The target was an archaeal DUF371 domain-containing protein.

Target sequence: MEITIVGTGHKNINATHKTTLEITKEPYLTPTGDCIVGINIDKSMVDFSEEIREKIRSSDKIIVEIIVGDLKETIVGKGHKDLILNHPTDIVIRKSNFICPRTLIINADKSANDLNREIVERLKKGENLIFKIIIL

Starting nanobody sequence (both chains numbered sequentially): QVQLVESGGGLVQPGGRLRLSCAASGFTSPIEGTQWYRQSPGTERELVAAIENAKGYTDYGDSVKGRFTISRDNAKTTVYLEMNSLKPEDTATYYCSAFEGDKEYWGRGTQVTVSS

Structure prediction before any mutation:
């Protein structure tokens, strides 16, 4: 099962947060938003079907692909039975097991700081981002 | 040394109110979020409430939704749990936990007892 979300880069994307990575529907980003790697996303977790939410909650392996042009970063984490998965604007990947309304997956192997810096430089130039969620 | 200290527990009658505090000290980097858990003897710990540091989003367990409110001070060193309309089934030891990066820390707990 696969969900594809499209967003845009922004000049203020630094992608330096050591434990999280975020995409958001919000159209703006200041330099202090160091976990955000994509803005203006076309859908968020509020748009998930309940079938998708249940598959995420019950999966112990979820793959997220971040695609910018011909470059791809792969992030692996897991779901959890307590994930809410209905936030209207924000989607957050966490290396920790902290759960809040913005959390998509926990125990991820990568955060914003781990992204290939070439991907980050393209995002800073405003290139589009594809955020693909693959539920195994 | 990282410390989380809960306070504000006690004995209260059904329908009563309590305010729990979780005071954090010794953290050297920003806290990702803070959670309240509770546990009665013979049960597993239950998530009661959570507050996320960056944007302040909150979440609540189904059994407390609408009755409990989590908040934090502007200095981000103390997290509160306002407990209203307390029921005997809310009787438990209440623990706070906090995440510094991906590391989770726990307090020692504070007892809440709801009985007539």
């Amino acid at each position: 099962m696969e969900i594809t979300i499209v967003g845009t880069g922004h000049k203020n994307i630094n992608a330096t947060h050591k434990t999280t990575l975020e995409i958001t529907k919000e159209p703006y980003l200041t330099p202090t938003g160091d976990c955000i790697v994509g803005i203006n996303i076309d859908k968020s977790m509020v748009d998930f079907s309940e079938e998708i939410r249940e598959k995420i909650r019950s999966s112990d392996k979820i793959i997220v692909e971040i695609i910018v042009g011909d470059l791809k970063e792969t992030i692996v984490g897991k779901g959890h039975k307590d994930l809410i998965l209905n936030h209207p604007t924000d989607i957050v990947i966490r290396k920790s097991n902290f759960i809040c309304p913005r959390t998509l997956i926990i125990n991820a192997d990568k955060s914003a700081n781990d992204l290939n810096r070439e991907i980050v430089e393209r995002l800073k130039k405003g290139e589009n981002l594809i955020f693909k969620i693959i539920i195994l | 040394q990282v410390q989380l200290v809960e306070s504000g527990g006690g004995l209260v009658q059904p329908g009563g109110r309590l305010r729990l505090s979780c005071a954090a000290s010794g953290f050297t980097s920003p806290i990702e979020g803070t959670q309240w858990y509770r546990q009665s003897p013979g049960t597993e710990r239950e998530l009661v409430a959570a507050i996320e540091n960056a944007k302040g989003y909150t979440d609540y367990g189904d059994s407390v939704k609408g009755r409990f409110t989590i908040s934090r001070d502007n200095a981000k060193t103390t997290v509160y749990l306002e407990m209203n309309s307390l029921k005997p089934e809310d009787t438990a030891t209440y623990y706070c936990s906090a995440f510094e990066g991906d590391k989770e820390y726990w307090g020692r707990g504070t007892q809440v007892t709801v009985s007539s």

All structures and binding effects described here were predicted by computation, and none was measured.

The first mutant combined Y57R, F99V and G101L, and was predicted to be advantageous. The starting nanobody had no reliable placement on the target, but the mutant docked. In CDR2, Arg57 formed salt bridges with target Glu22 and Asp90 and lay against target Arg102, despite the like charge of that residue and of nearby Arg94. In CDR3, Val99 rested on target Asn97 and Phe98, and Leu101 on target Lys95 and Ser96. Charge pairing and nonpolar packing may both have contributed, and the mutant became the parent sequence.

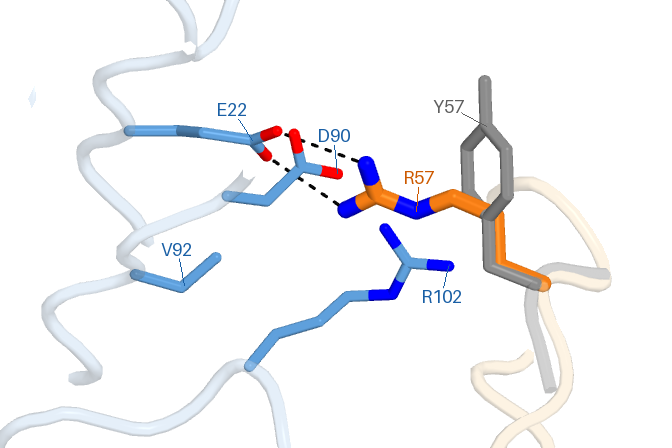
Y57R near target Glu22, Asp90, Val92 and Arg102, with the earlier binder overlaid on the new pose (old side chain gray, new orange, target residues blue). The close-ups each come from a single predicted structure, whose polar contacts are dashed; some don't hold up in repeat predictions, and the text doesn't count them.

For E104Q, in CDR3, the predicted effect was strongly positive. Glutamate and glutamine alike only grazed target Asn97, so the contacts did not explain the gain. The substitution removed a negative charge at the edge of the interface with little change in shape, and it was carried forward.

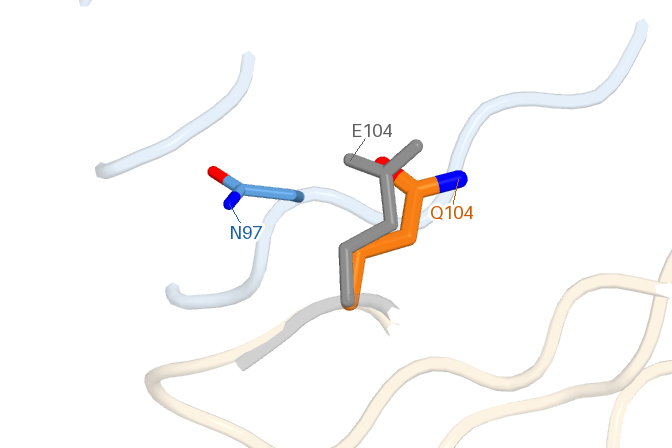
E104Q beside target Asn97.

E52L, in CDR2, was predicted to be highly damaging. Glu52 had formed a salt bridge with target Arg94 and leaned on target Phe98, whereas the mutant could not be placed with confidence. Leucine can pack against an aromatic ring but cannot pair with arginine, which suggested that the charge mattered here. Glu52 was retained.

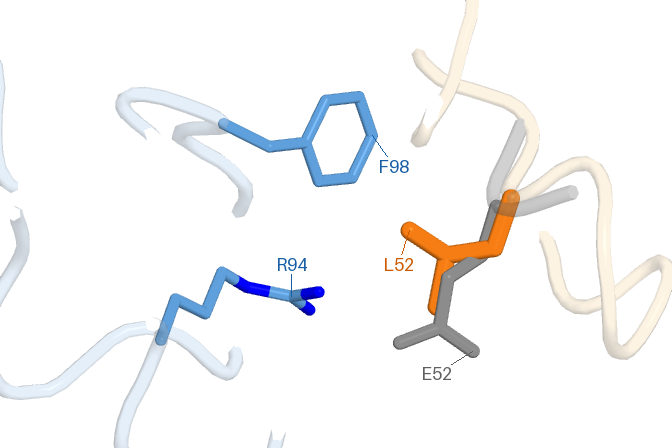
E52L near target Arg94 and Phe98, with the mutant overlaid on the parent's pose.

Together, K55Y, R57Y and V99H were predicted to be very harmful, and were discarded. In CDR2, Lys55 had only brushed target Glu22, Gly33, Cys35 and Ile36, but Arg57 had paired with target Glu22 and Asp90. Val99 had sat against target Asn97 and Phe98. No dependable pose remained. The return to an uncharged tyrosine at 57 was a plausible cause, although the bulkier residues at 55 and 99 could also have interfered.

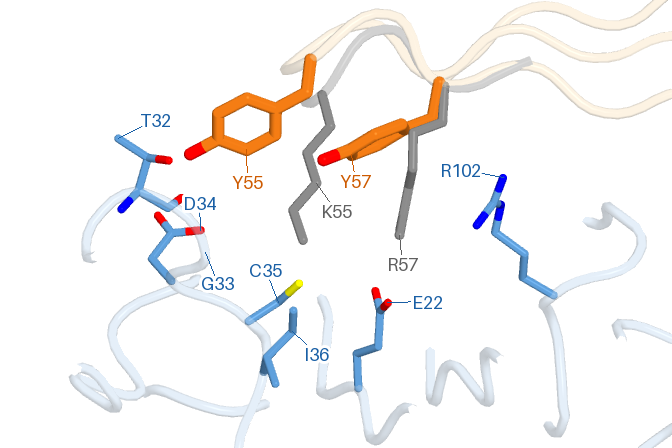
R57Y and K55Y near target Glu22, Thr32 to Ile36 and Arg102, with the mutant overlaid on the parent's pose.

The CDR2 substitution I51M was predicted to be helpful. Both side chains made only marginal contact with target Phe98, leaving no direct explanation at the interface. The unbranched, more flexible methionine may have acted within the nanobody, at the base of the loop. Met51 joined the parent sequence.

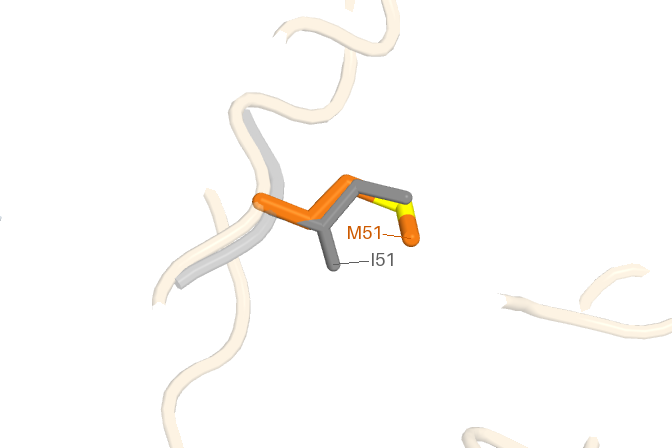
I51M, with no target residue near enough to be drawn.

R57W had a strongly negative predicted effect and was not kept. Arg57 had bridged to target Glu22 and Asp90 while lying along target Arg102, and with tryptophan the pose became uncertain. An indole ring can stack on arginine but offers no positive charge to carboxylates. This single substitution therefore suggested that pairing with the acidic patch outweighed any repulsion from Arg102.

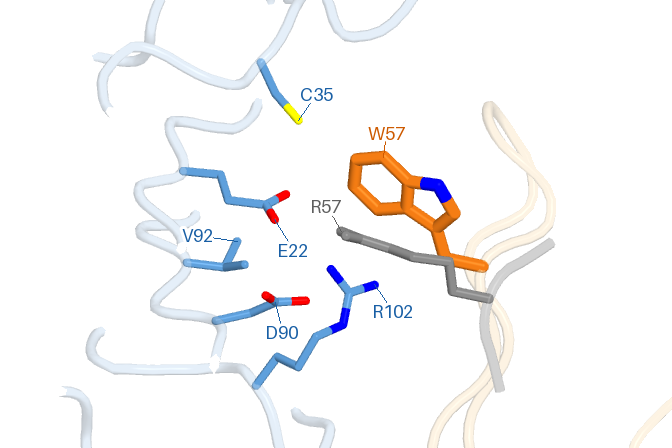
R57W among target Glu22, Cys35, Asp90, Val92 and Arg102.

The CDR1 pair E32G and Q35R was predicted to be severely damaging. Glu32 had hydrogen-bonded to target Thr19 and packed against Thr19 and Ser96. Gln35 had lain on target Phe98 and hydrogen-bonded to the backbone of target Ile99. The mutant had no credible docking and was dropped. Glycine removed the side chain at 32, and arginine may have been too long for the backbone contact at 35, but their effects could not be separated.

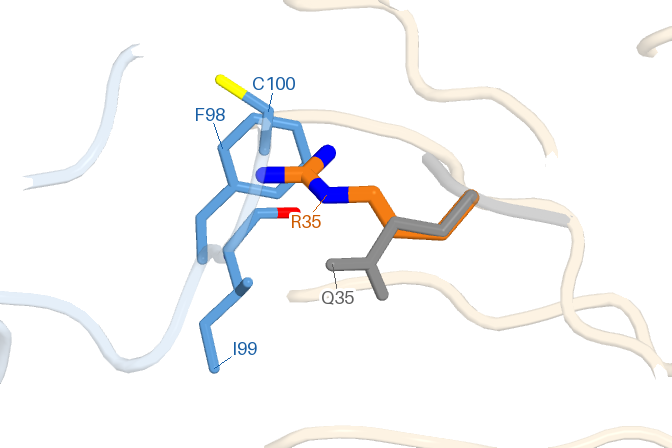
Q35R near target Phe98, Ile99 and Cys100, with the mutant overlaid on the parent's pose.

Combining G33S and T34D in CDR1 with the reversion M51I gave a strongly negative predicted effect. All three original residues had been at the fringe of target Phe98, and such light contacts did not account for the loss of a trustworthy pose. Earlier designs had docked with Ile51, so suspicion fell on the CDR1 substitutions, which might have distorted the loop. The parent sequence stood.

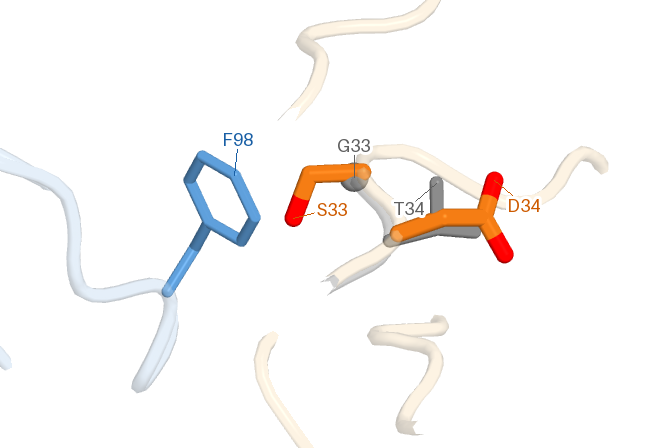
G33S and T34D near target Phe98, with the mutant overlaid on the parent's pose.

G33L was predicted to be very harmful. Where Gly33 had scarcely reached target Phe98, leucine packed against Phe98 and Cys100, but the nanobody adopted a different pose. The original arrangement probably had no room for the side chain, so the added hydrophobic contact came at the expense of the overall fit. Gly33 was retained.

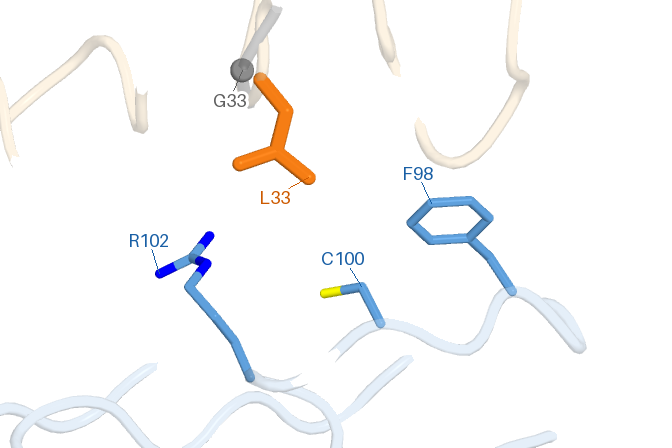
G33L near target Phe98, Cys100 and Arg102, with the earlier binder overlaid on the new pose.

A mutant carrying E52W and D59M in CDR2 was predicted to be highly damaging. Glu52 had formed a salt bridge with target Arg94 and contacted Phe98, while Asp59 had paired with target Arg102 and rested against it and Pro101. With both acids replaced by hydrophobic residues, no convincing complex was obtained. As with E52L, nonpolar bulk appeared to be a poor replacement for charge opposite the target's arginines. Neither substitution was kept.

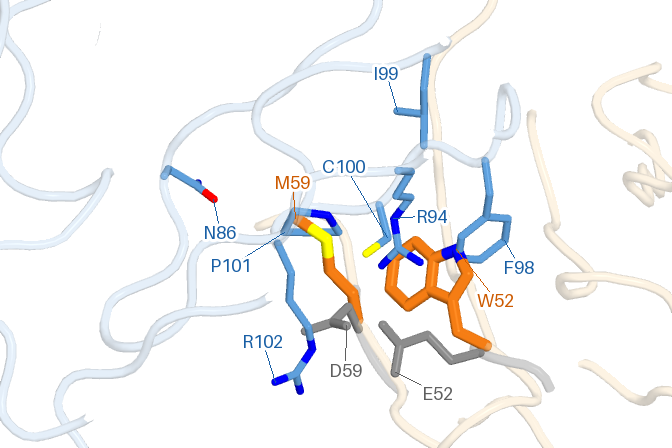
D59M and E52W near target Asn86, Arg94 and Phe98 to Arg102, with the mutant overlaid on the parent's pose.

For Q35R, R57P and L101Q together, the predicted effect was strongly negative. The parent had used Gln35 to reach the backbone of target Ile99, Arg57 to pair with target Glu22 and Asp90, and Leu101 to cover target Thr19, Lys95 and Ser96. The mutant lacked a reliable pose and was set aside. Proline removed a charge and a backbone hydrogen-bond donor, and glutamine made 101 polar, so there were several possible causes.

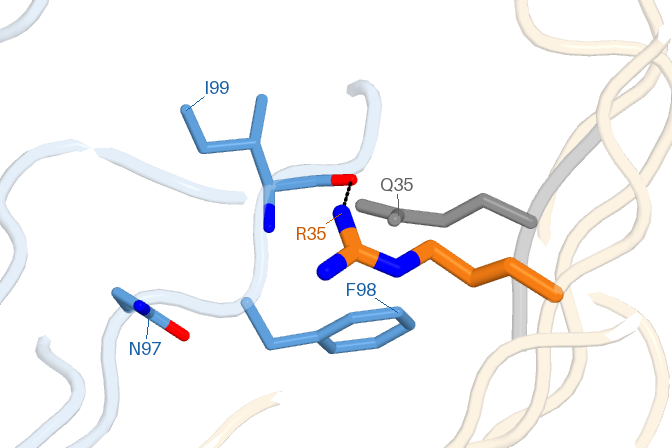
Q35R beside target Asn97, Phe98 and Ile99.

N53G in CDR2 and K103A in CDR3 were jointly predicted to be advantageous. Neither position made a lasting contact with the target before or after, but binder Ala50 now packed against target Phe98. The smaller side chains may have let the loops settle more closely, an indirect effect that could not be assigned to either one. Both entered the parent sequence.

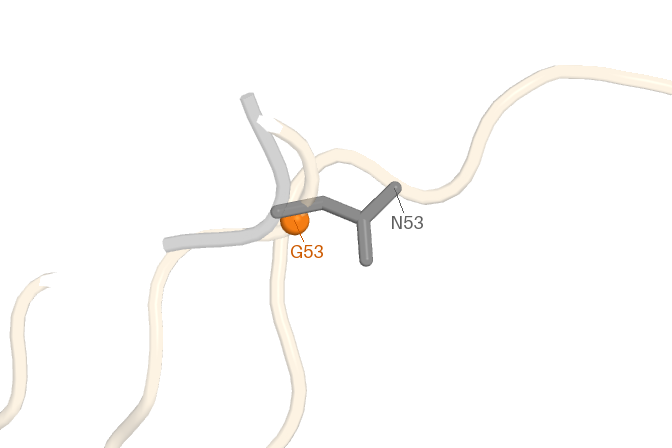
N53G, with no target residue within drawing range.

L101D was predicted to be harmful. Leucine had packed against target Thr19, Lys95 and Ser96, whereas aspartate only skimmed Ser96 and Asn97 and formed no salt bridge with Lys95. Binder Asp102 gained a backbone hydrogen bond to target Asn97, but binder Ala50 lost its contact with target Phe98. The site seemed to favor nonpolar packing over a short, charged group, and Leu101 stayed.

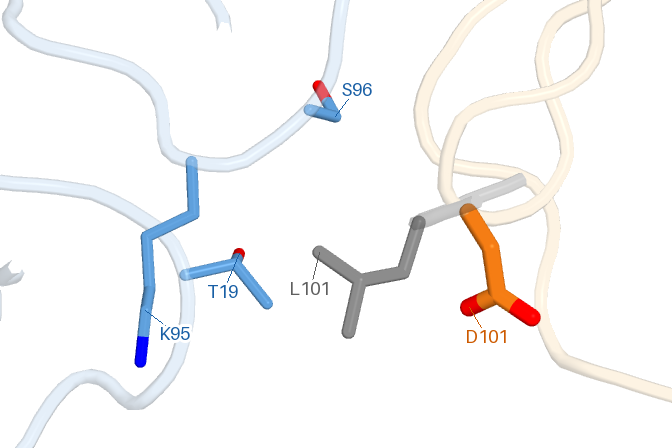
L101D beside target Thr19, Lys95 and Ser96.

The predicted effect of E32P was strongly negative. Proline kept neither the hydrogen bond to target Thr19 nor the packing on Thr19 and Ser96. Binder Leu101 also came away from target Thr19 and Lys95, and binder Ala50 from target Phe98, although binder Asp102 made a backbone hydrogen bond to target Asn97. Glu32 thus appeared to help seat this whole side of the interface, though proline may also have reshaped CDR1. The mutant was rejected.

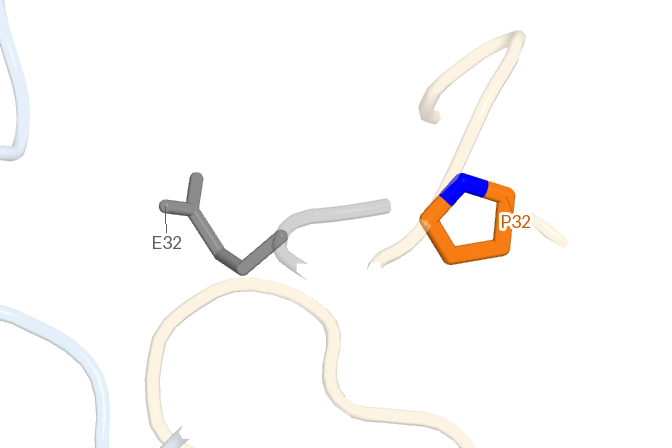
E32P, with the earlier binder overlaid on the new pose and no target residue close enough to show.

E32Y, R57N and L101Y in combination were predicted to be severely damaging, and were not adopted. Glu32 and Leu101 had both contacted target Thr19 and Ser96, and Arg57 had engaged target Glu22 and Asp90. The mutant's placement was unresolved. A pair of tyrosines may have crowded the surface around Thr19, while asparagine lacked the charge of Arg57.

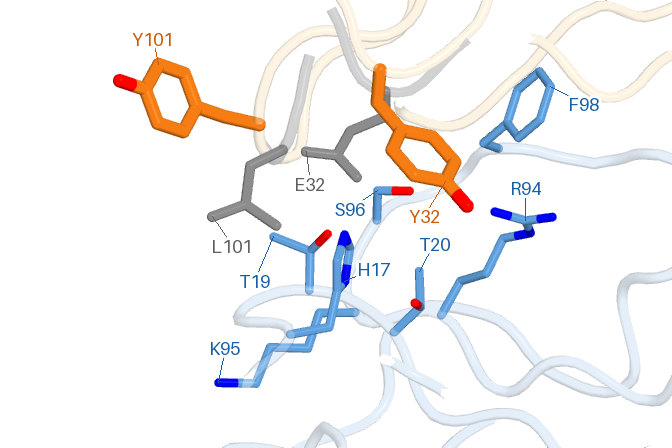
E32Y and L101Y near target His17, Thr19, Thr20, Arg94 to Ser96 and Phe98, with the mutant overlaid on the parent's pose.

On its own, R57N was predicted to be very harmful. The short, neutral asparagine lost the salt bridges to target Glu22 and Asp90 and made only slight contact with target Arg102. Elsewhere, binder Leu47 met target Cys100, binder Glu52 met target Phe98, and binder Asp62 hydrogen-bonded to target Asn86, but these gains did not compensate. As with tryptophan, the result pointed to a need for a long, positive side chain, and Arg57 was retained.

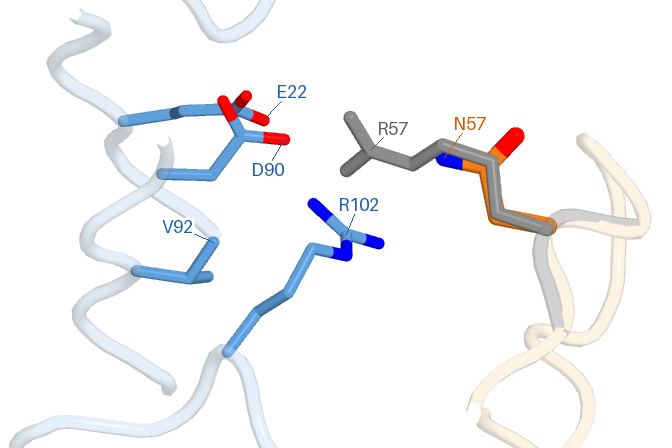
R57N near target Glu22, Asp90, Val92 and Arg102.

The mutant with E32P, Q35R and D59S had a strongly negative predicted effect. It replaced the binder residues that had hydrogen-bonded to target Thr19, reached the backbone of target Ile99 and paired with target Arg102, respectively, and it yielded no well-defined complex. E32P had been very unfavorable by itself, so the cost of the other substitutions remained unknown. The parent sequence was unchanged.

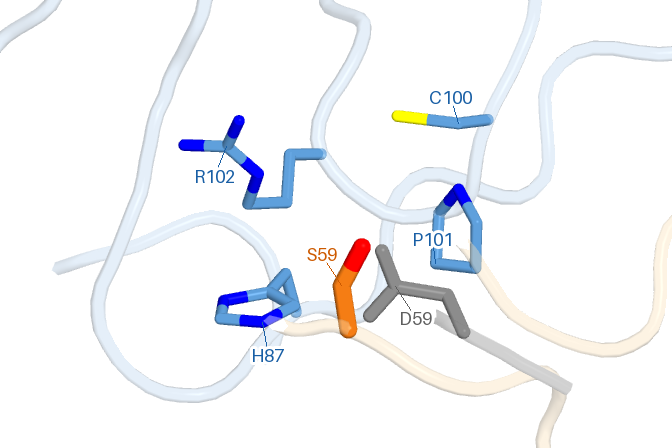
D59S near target His87, Cys100, Pro101 and Arg102.

E52R with L101Q was predicted to be highly damaging. Glu52 had formed a salt bridge with target Arg94, and Leu101 had lain across target Thr19, Lys95 and Ser96. The mutant could not be docked reliably and was discarded. Reversing the charge at 52 probably turned attraction into repulsion, and a polar residue at 101 may have added to the loss.

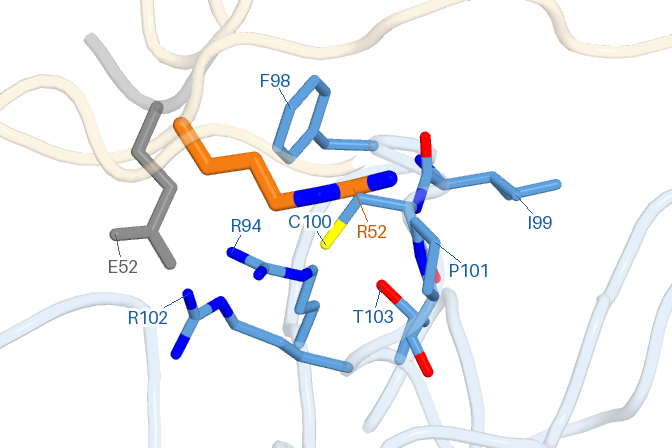
E52R near target Arg94 and Phe98 to Thr103, with the mutant overlaid on the parent's pose.

The best design carried I51M, N53G, Y57R, F99V, G101L, K103A and E104Q. It was predicted to be far better than the starting nanobody, and its interface was modelled with confidence.

Final nanobody sequence: QVQLVESGGGLVQPGGRLRLSCAASGFTSPIEGTQWYRQSPGTERELVAAMEGAKGRTDYGDSVKGRFTISRDNAKTTVYLEMNSLKPEDTATYYCSAVELDAQYWGRGTQVTVSS

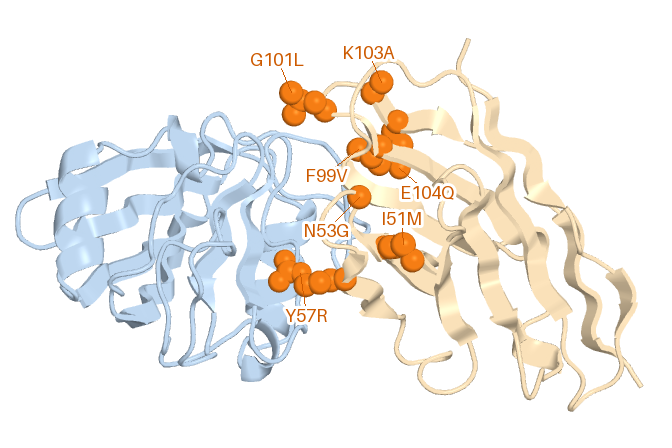
The final complex, with the target in pale blue, the binder in pale orange and side chains differing from the start as orange spheres.

Overall, the predictions favored a CDR2 that matched the target's mixed charges: arginine at 57 for target Glu22 and Asp90, and glutamate at 52 for target Arg94. Aspartate at 59 complemented target Arg102, although it was never varied alone. Around target Phe98, they favored the compact binder residues Gly33, Ala50 and Val99, with Gln35 hydrogen-bonding to the target Ile99 backbone. The patch at target Thr19, Lys95 and Ser96 was best served by a hydrogen-bonding glutamate at 32 and a nonpolar leucine at 101. From the framework, Leu47 rested on target Ile84, and Arg45 paired with target Asp82 despite nearby Lys81, but neither was tested. At the margins, Met51, a neutral Gln104 and the combination of Gly53 and Ala103 were preferred, for reasons the contacts left unclear. The predictions argued against removing the charge at 52 or 57, adding bulk at 33, and placing proline at 32 or aspartate at 101. Arginine at 35 was also suspect, though it appeared only alongside other substitutions.